Student: How does a nanobody grip a site made mostly of loops, where greasy and aromatic side chains mingle with charges and backbone groups?

Tutor: It has to cover nonpolar surface without stranding polar groups. Our example is a DUF930 domain-containing protein from an unclassified Methylobacterium. All structures and interface outcomes here are computed, not measured.

Student: The target sequence is MEQRCDARAGGEVSRQHPGLQADKVIAYALADPQEHGTEVVAPGAVVRSRGRWFRLSFRCRTTPDGLGIVAFEHTLGPEIRGWDMSKLYRGD

The starting nanobody is QVQLVESGGGLVQAGGSLRLSCAASGSIFSSSLVGWYRQAPGKQRELVAAITSRRRTHYADSVKGRFTLSRDNAKNTVYLQMNSLKPEDTAVYYCNVPGSADYWGQGTQVTVSS

Predicted complex (target, then binder):
Amino acid sequence: MEQRCDARAGGEVSRQHPGLQADKVIAYALADPQEHGTEVVAPGAVVRSRGRWFRLSFRCRTTPDGLGIVAFEHTLGPEIRGWDMSKLYRGD
Amino acid sequence: QVQLVESGGGLVQAGGSLRLSCAASGSIFSSSLVGWYRQAPGKQRELVAAITSRRRTHYADSVKGRFTLSRDNAKNTVYLQMNSLKPEDTAVYYCNVPGSADYWGQGTQVTVSS
Repeated sequence: MEQRCDARAGGEVSRQHPGLQADKVIAYALADPQEHGTEVVAPGAVVRSRGRWFRLSFRCRTTPDGLGIVAFEHTLGPEIRGWDMSKLYRGD
Repeated sequence: QVQLVESGGGLVQAGGSLRLSCAASGSIFSSSLVGWYRQAPGKQRELVAAITSRRRTHYADSVKGRFTLSRDNAKNTVYLQMNSLKPEDTAVYYCNVPGSADYWGQGTQVTVSS
């Protein structure tokens, strides 16, 4: 469920934000996501584009089997400076 | 809005130790990454160490092996244990969570004498 939501988040960021090419989303980077049934709420996600990291929040609802996405919303935040996200989440 | 209060600074001789505390008000602290930063006079603020909600830690190369981060989520507190202190560790130390980058408290002064 979370992995499908993360993939969708990357695609939506790339599609909706000219100049970004999202190649990694970490839903739990800045705060733990909340899962409620078929919905994932990720208030502290991050997205990487061309070696730069940006704050991301998203809400993602899946089908009961977790294979489809029924609803998806996101908000792209400012670039993260002063944090080395790659070192913090090496091996994720 | 999360309020963060740093404490535990002081004057210490080189080779000594200090333990800094970062206490938070608000319910989001235990699920959030917390970072410690420092700023020496005339220098830019730099990341010293960070601890994730899942207790993964990151340390700047200059402090690795000497500083240890931990968190006590029941007390909404993050601790920075600083050992083998050097004069170059002298700075004001701040804790911060991502997303509150515009809100830096007063910090806690650490002074390491030679």

Numbering runs sequentially along each chain, without an antibody scheme. What does the binder mutation A50->Y in CDR2 do?

Tutor: The start has no reliable pose, so A50 has no known contacts. The modelled interaction gets weaker. The pose stays uncertain, leaving no explanation.

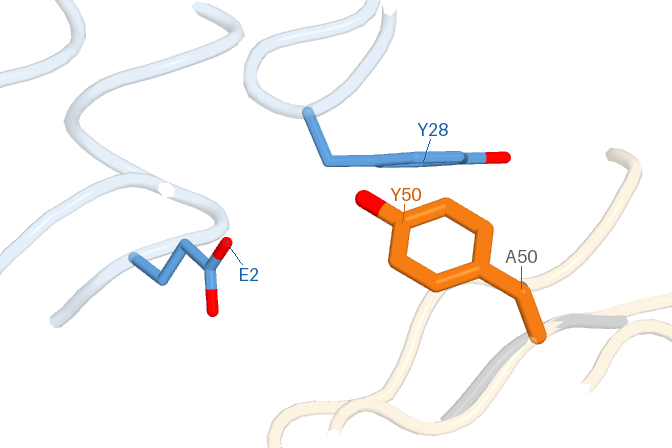
A50->Y near target E2 and Y28, with the old binder laid onto the new pose; old side chains are gray, new ones orange and target residues blue. These views use one predicted model apiece and draw its polar contacts as dashes; only those that persist from model to model count as bonds in the text.

Student: What about S32->H in CDR1, also without known contacts?

Tutor: It comes out ahead in the prediction and becomes the working design. A pose now emerges with H32 against target A31, so the ring may help seat the loop.

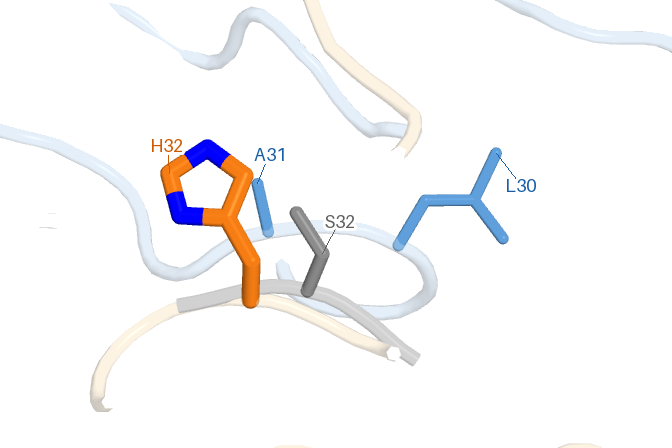
S32->H with target L30 and A31.

Student: And D102->W in CDR3?

Tutor: D102 forms a salt bridge with target R55. The mutation is expected to hurt badly. The pose becomes unreliable, plausibly because tryptophan cannot replace that charge pairing.

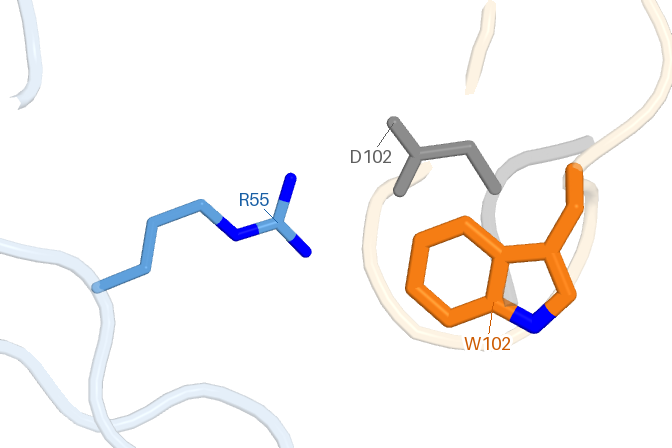
D102->W and target R55, with the variant laid onto the earlier pose.

Student: How does H32->M fare, given that histidine rests on target A31?

Tutor: It falls far behind in the prediction. No dependable pose remains, suggesting that a flexible, greasy chain is a poor substitute for the ring.

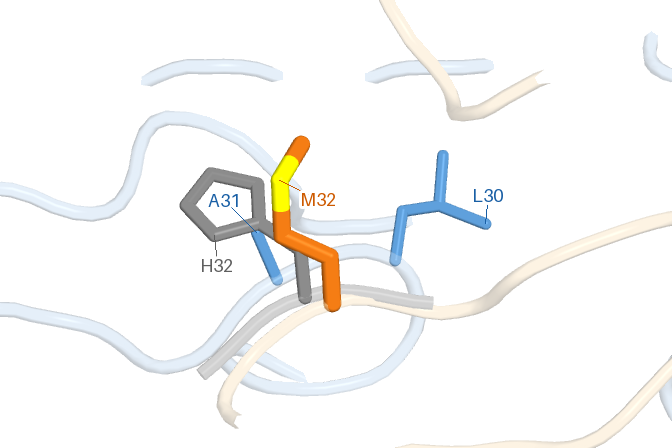
H32->M with target L30 and A31.

Student: What happens with S100->I in CDR3?

Tutor: Serine only grazes target P43. The modelled interaction weakens. Isoleucine finds no stable partner, while binder R56 loses its hydrogen bond to the target L88 backbone and binder H58 leaves target D84. The binder may shift as a whole.

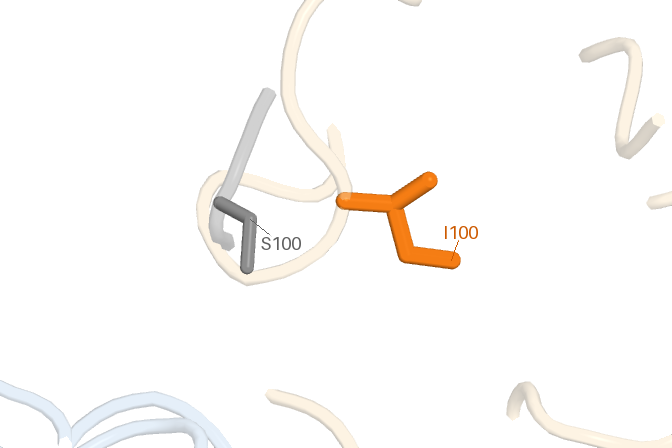
S100->I, with the old binder laid onto the new pose and no target residue close enough to draw.

Student: And S53->E in CDR2?

Tutor: S53 hydrogen-bonds to target D32. The prediction puts this variant far behind. Its pose is uncertain; glutamate probably removes a donor, adds bulk and repels the aspartate.

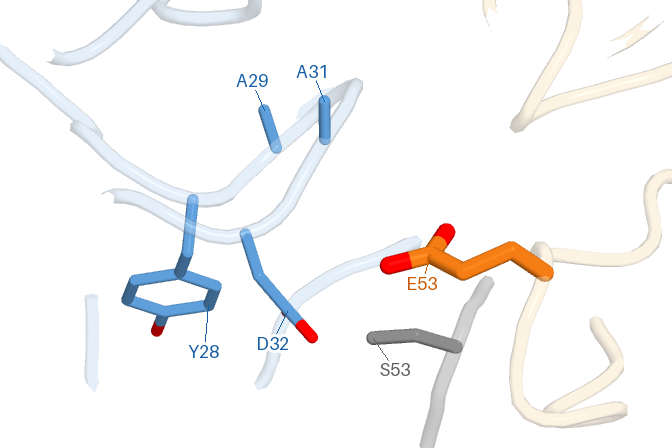
S53->E with target Y28, A29, A31 and D32.

Student: What does G99->N do in CDR3?

Tutor: Glycine's backbone hydrogen-bonds to target R55. The mutation is expected to hurt. Asparagine also bonds to R55, but the binder's D102 salt bridge disappears, which seems to outweigh new packing on target L88 and Y89.

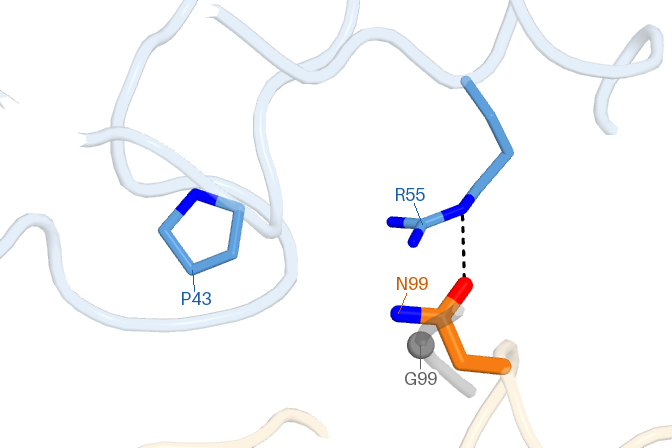
G99->N with target P43 and R55, the old binder laid onto the new pose.

Student: How about S53->Y, replacing the serine bonded to target D32?

Tutor: The modelled interaction gets much weaker, and no trustworthy pose survives. Tyrosine has a hydroxyl too, but probably holds it too far out on too large a group.

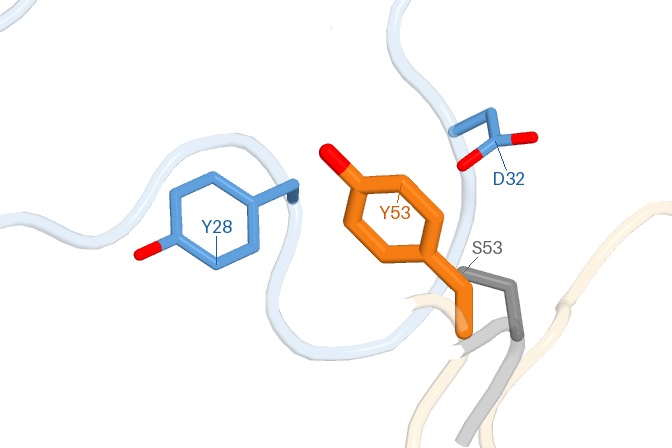
S53->Y with target Y28 and D32.

Student: And L33->F in CDR1?

Tutor: L33 lies against target L30 and W83, and shares a backbone hydrogen bond with L30. Phenylalanine comes out behind in the prediction. The pose is unresolved, perhaps because a rigid ring fits poorly there.

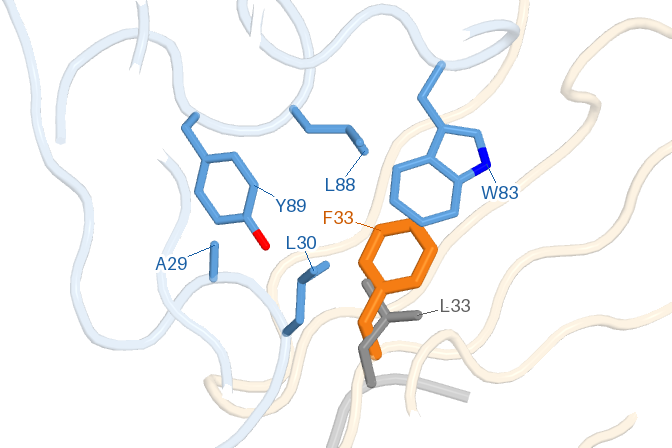
L33->F with target A29, L30, W83, L88 and Y89.

Student: What about S31->Y in the same loop?

Tutor: S31 sits against target D32, their backbones hydrogen-bonded. The modelled interaction gets weaker. Tyrosine keeps that arrangement, while packing reshuffles around target W83, D84, L88 and Y89. The contacts don't clearly explain the loss.

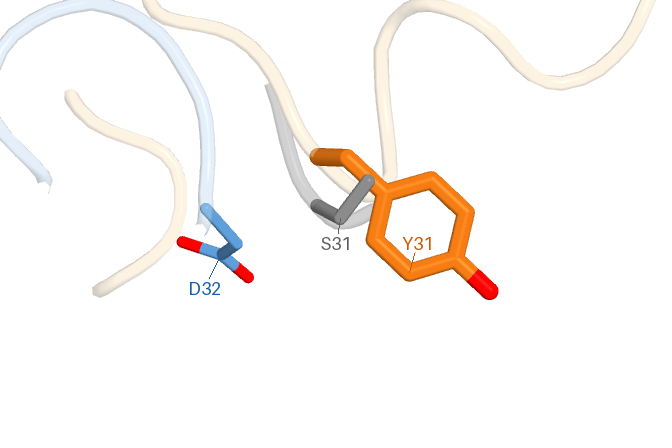
S31->Y with target D32.

Student: Where does H32->F land, changing the ring on target A31?

Tutor: Far behind in the prediction, with no settled pose. Since methionine also fares poorly, histidine's polarity or compact shape may matter more than hydrophobic contact.

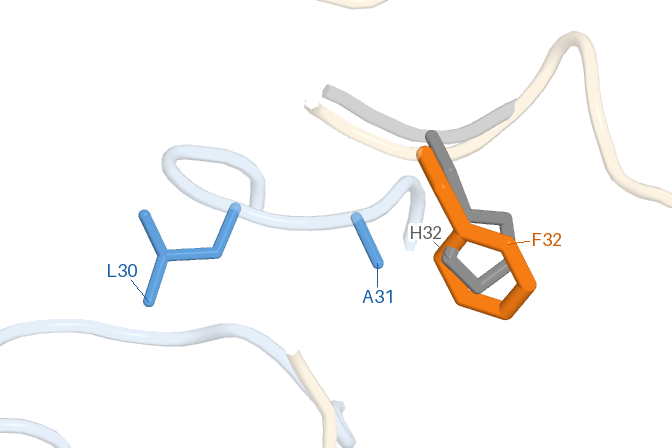
H32->F with target L30 and A31.

Student: And H58->L in CDR2?

Tutor: H58 leans on target D84. The modelled interaction gets much stronger, and this joins H32 in the working design. Leucine still touches D84, and binder R56 gains packing on target Y89. An aliphatic side chain may settle better beside nearby target W83 and L88.

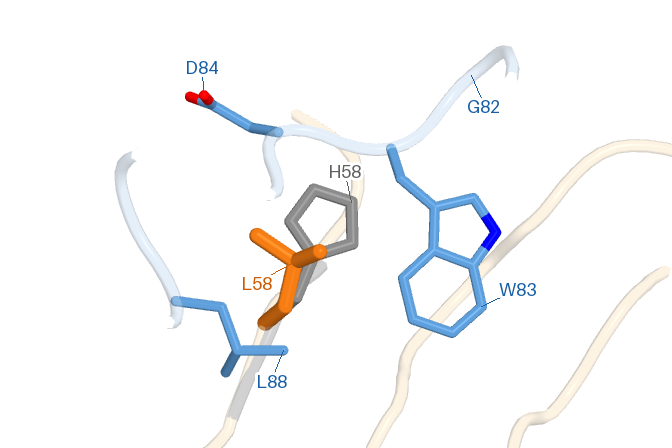
H58->L with target G82, W83, D84 and L88.

Student: What does L33->H do to the contact with target L30 and W83?

Tutor: It is expected to hurt greatly, and the pose becomes doubtful. Neither ring tried here matches leucine, and histidine's polarity probably adds a penalty between greasy neighbours.

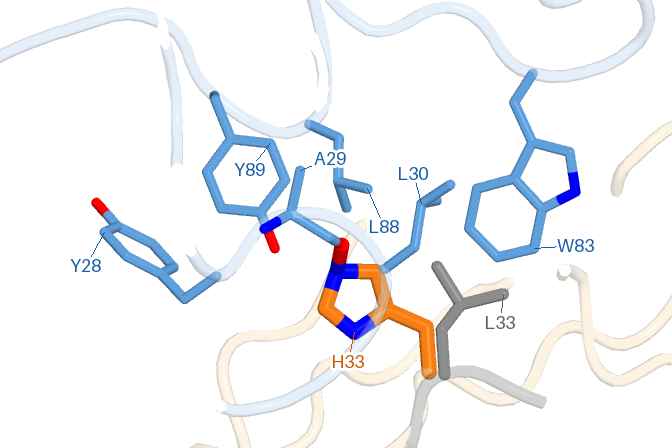
L33->H with target Y28, A29, L30, W83, L88 and Y89.

Student: How does R54->Y in CDR2 fare?

Tutor: Arginine merely brushes target Y28. Tyrosine comes out ahead in the prediction and enters the working design. It nestles against target Y28, L88 and R90 and hydrogen-bonds to the L88 backbone. Binder R56 gains a bond to the target Y89 backbone, though it also lies against the like-charged K87. The gains apparently outweigh the contacts that binder Y37, A50 and T52 lose with target W83 and L88.

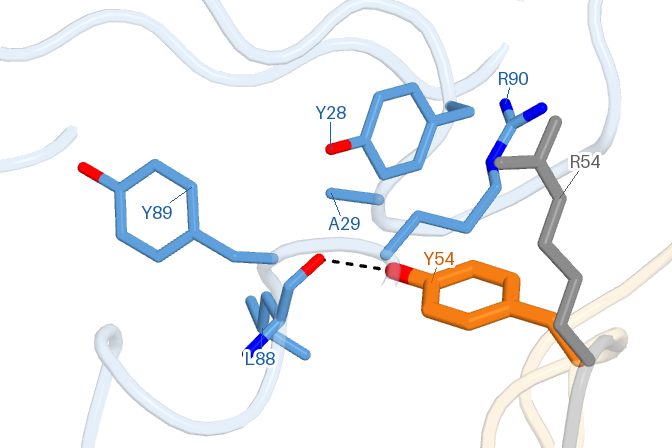
R54->Y with target Y28, A29, L88, Y89 and R90.

Student: And P98->H in CDR3?

Tutor: Proline rests on target L30. The modelled interaction weakens. Histidine only skims target L30 and R55, so the cost may be lost packing or lost loop rigidity.

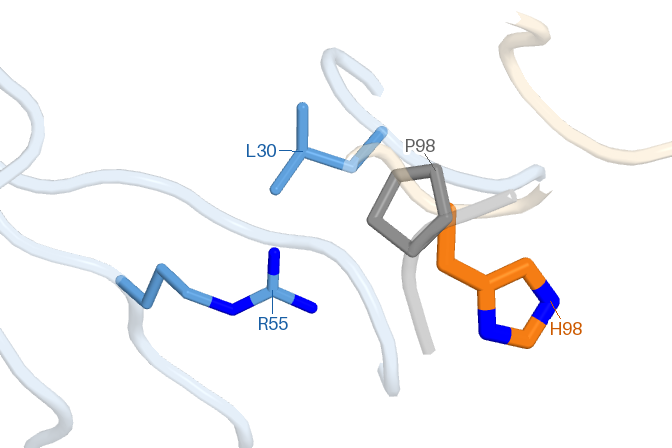
P98->H with target L30 and R55.

Student: What about D102->F, at the salt bridge to target R55?

Tutor: The prediction leaves it far behind. Phenylalanine makes no lasting contact, and extra packing elsewhere on target W83 and L88 doesn't compensate. As with tryptophan, the missing negative charge is the likely cause.

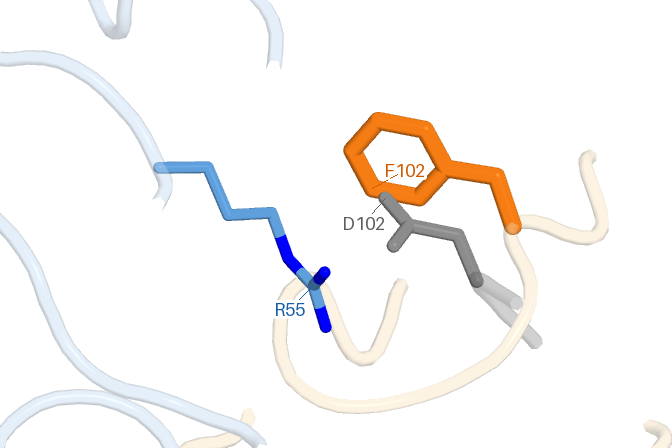
D102->F with target R55.

Student: And S53->L, opposite target D32?

Tutor: Replacing that hydrogen-bonding serine is expected to hurt severely. The pose is again unreliable. Charged, aromatic and aliphatic replacements all do poorly, which suggests a need for a small donor.

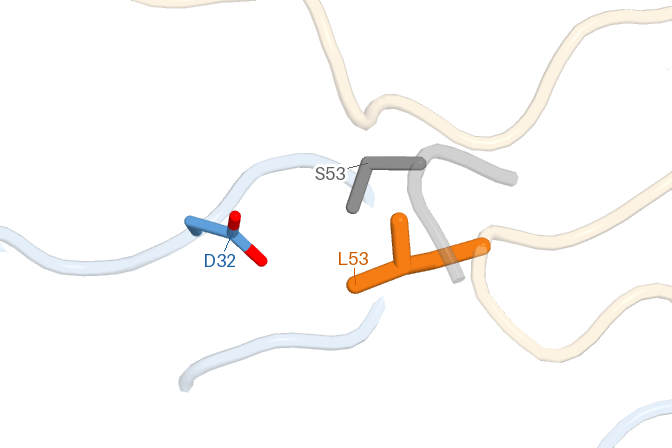
S53->L with target D32.

Student: What happens with L58->Y?

Tutor: In the current working design, L58 packs against target W83, K87 and L88. The modelled interaction gets far weaker. Tyrosine only glances off those residues and target G82. Like histidine, it may be the wrong shape to tuck in.

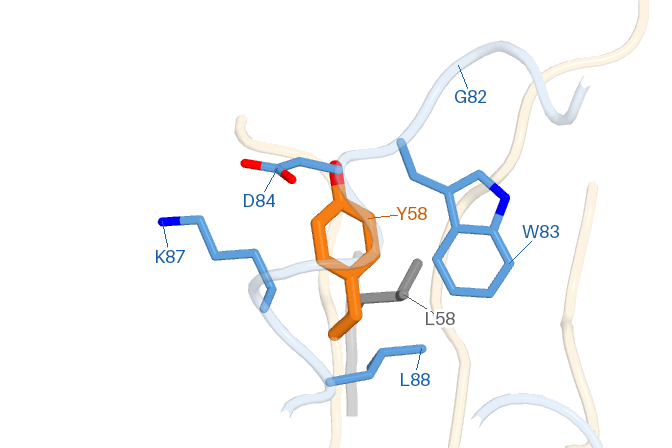
L58->Y with target G82, W83, D84, K87 and L88.

Student: And Y54->N?

Tutor: Y54 covers target Y28, L88 and R90 and bonds to the L88 backbone. Asparagine comes out behind in the prediction. It holds no steady contact, and binder R56 loses its bond to target Y89, although packing on target W83 returns. Asparagine probably lacks the ring's reach and surface.

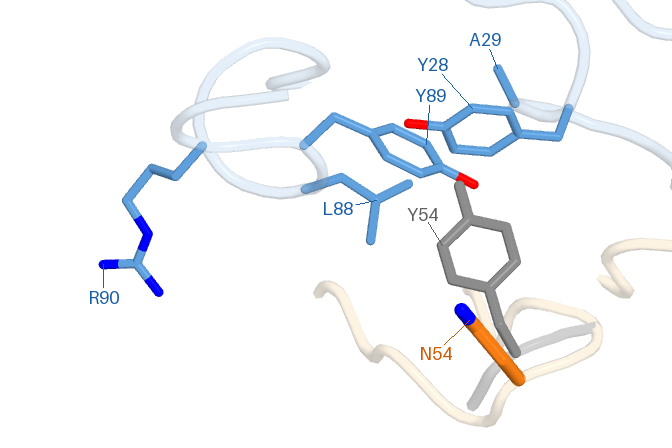
Y54->N with target Y28, A29, L88, Y89 and R90.

Student: Which design is best overall?

Tutor: The one carrying S32->H/R54->Y/H58->L. It is far ahead of the start in the prediction, with a confidently modelled interface.

Its sequence is QVQLVESGGGLVQAGGSLRLSCAASGSIFSSHLVGWYRQAPGKQRELVAAITSYRRTLYADSVKGRFTLSRDNAKNTVYLQMNSLKPEDTAVYYCNVPGSADYWGQGTQVTVSS

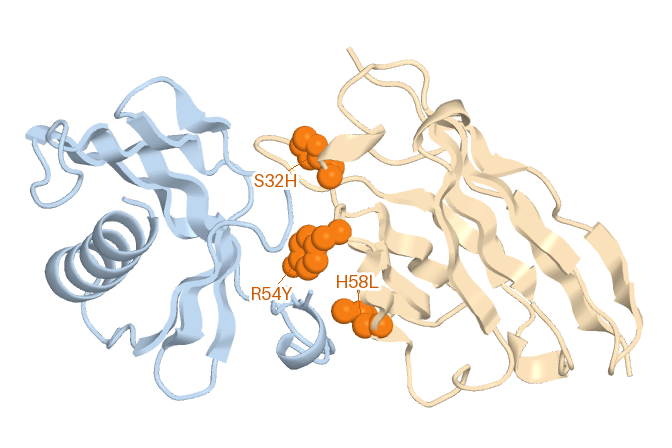
The final complex, with the target pale blue, the binder pale orange and side chains that differ from the start as orange spheres.

Student: So what does this target want from a binder?

Tutor: The predictions favor a close fit along target L30 to D32. Binder residues 31 and 33 supply backbone hydrogen bonds, histidine at 32 rests on A31, and a small serine at 53 bonds to D32.

They also favor nonpolar cover for target L30, W83 and L88, from binder leucines at 33 and 58 and proline at 98, joined by framework L47, which is untested. Tyrosine suits binder position 54, where it both packs and reaches the target backbone. For target R55, they favor aspartate at binder 102 and glycine at 99.

They disfavor rings at binder 33, 58 and 102, purely hydrophobic replacements at 32, and larger side chains at 53. Extra bulk at 31, 50, 99 and 100 is also expected to hurt. Of the aromatic additions tried, only histidine at 32 and tyrosine at 54 are predicted to help.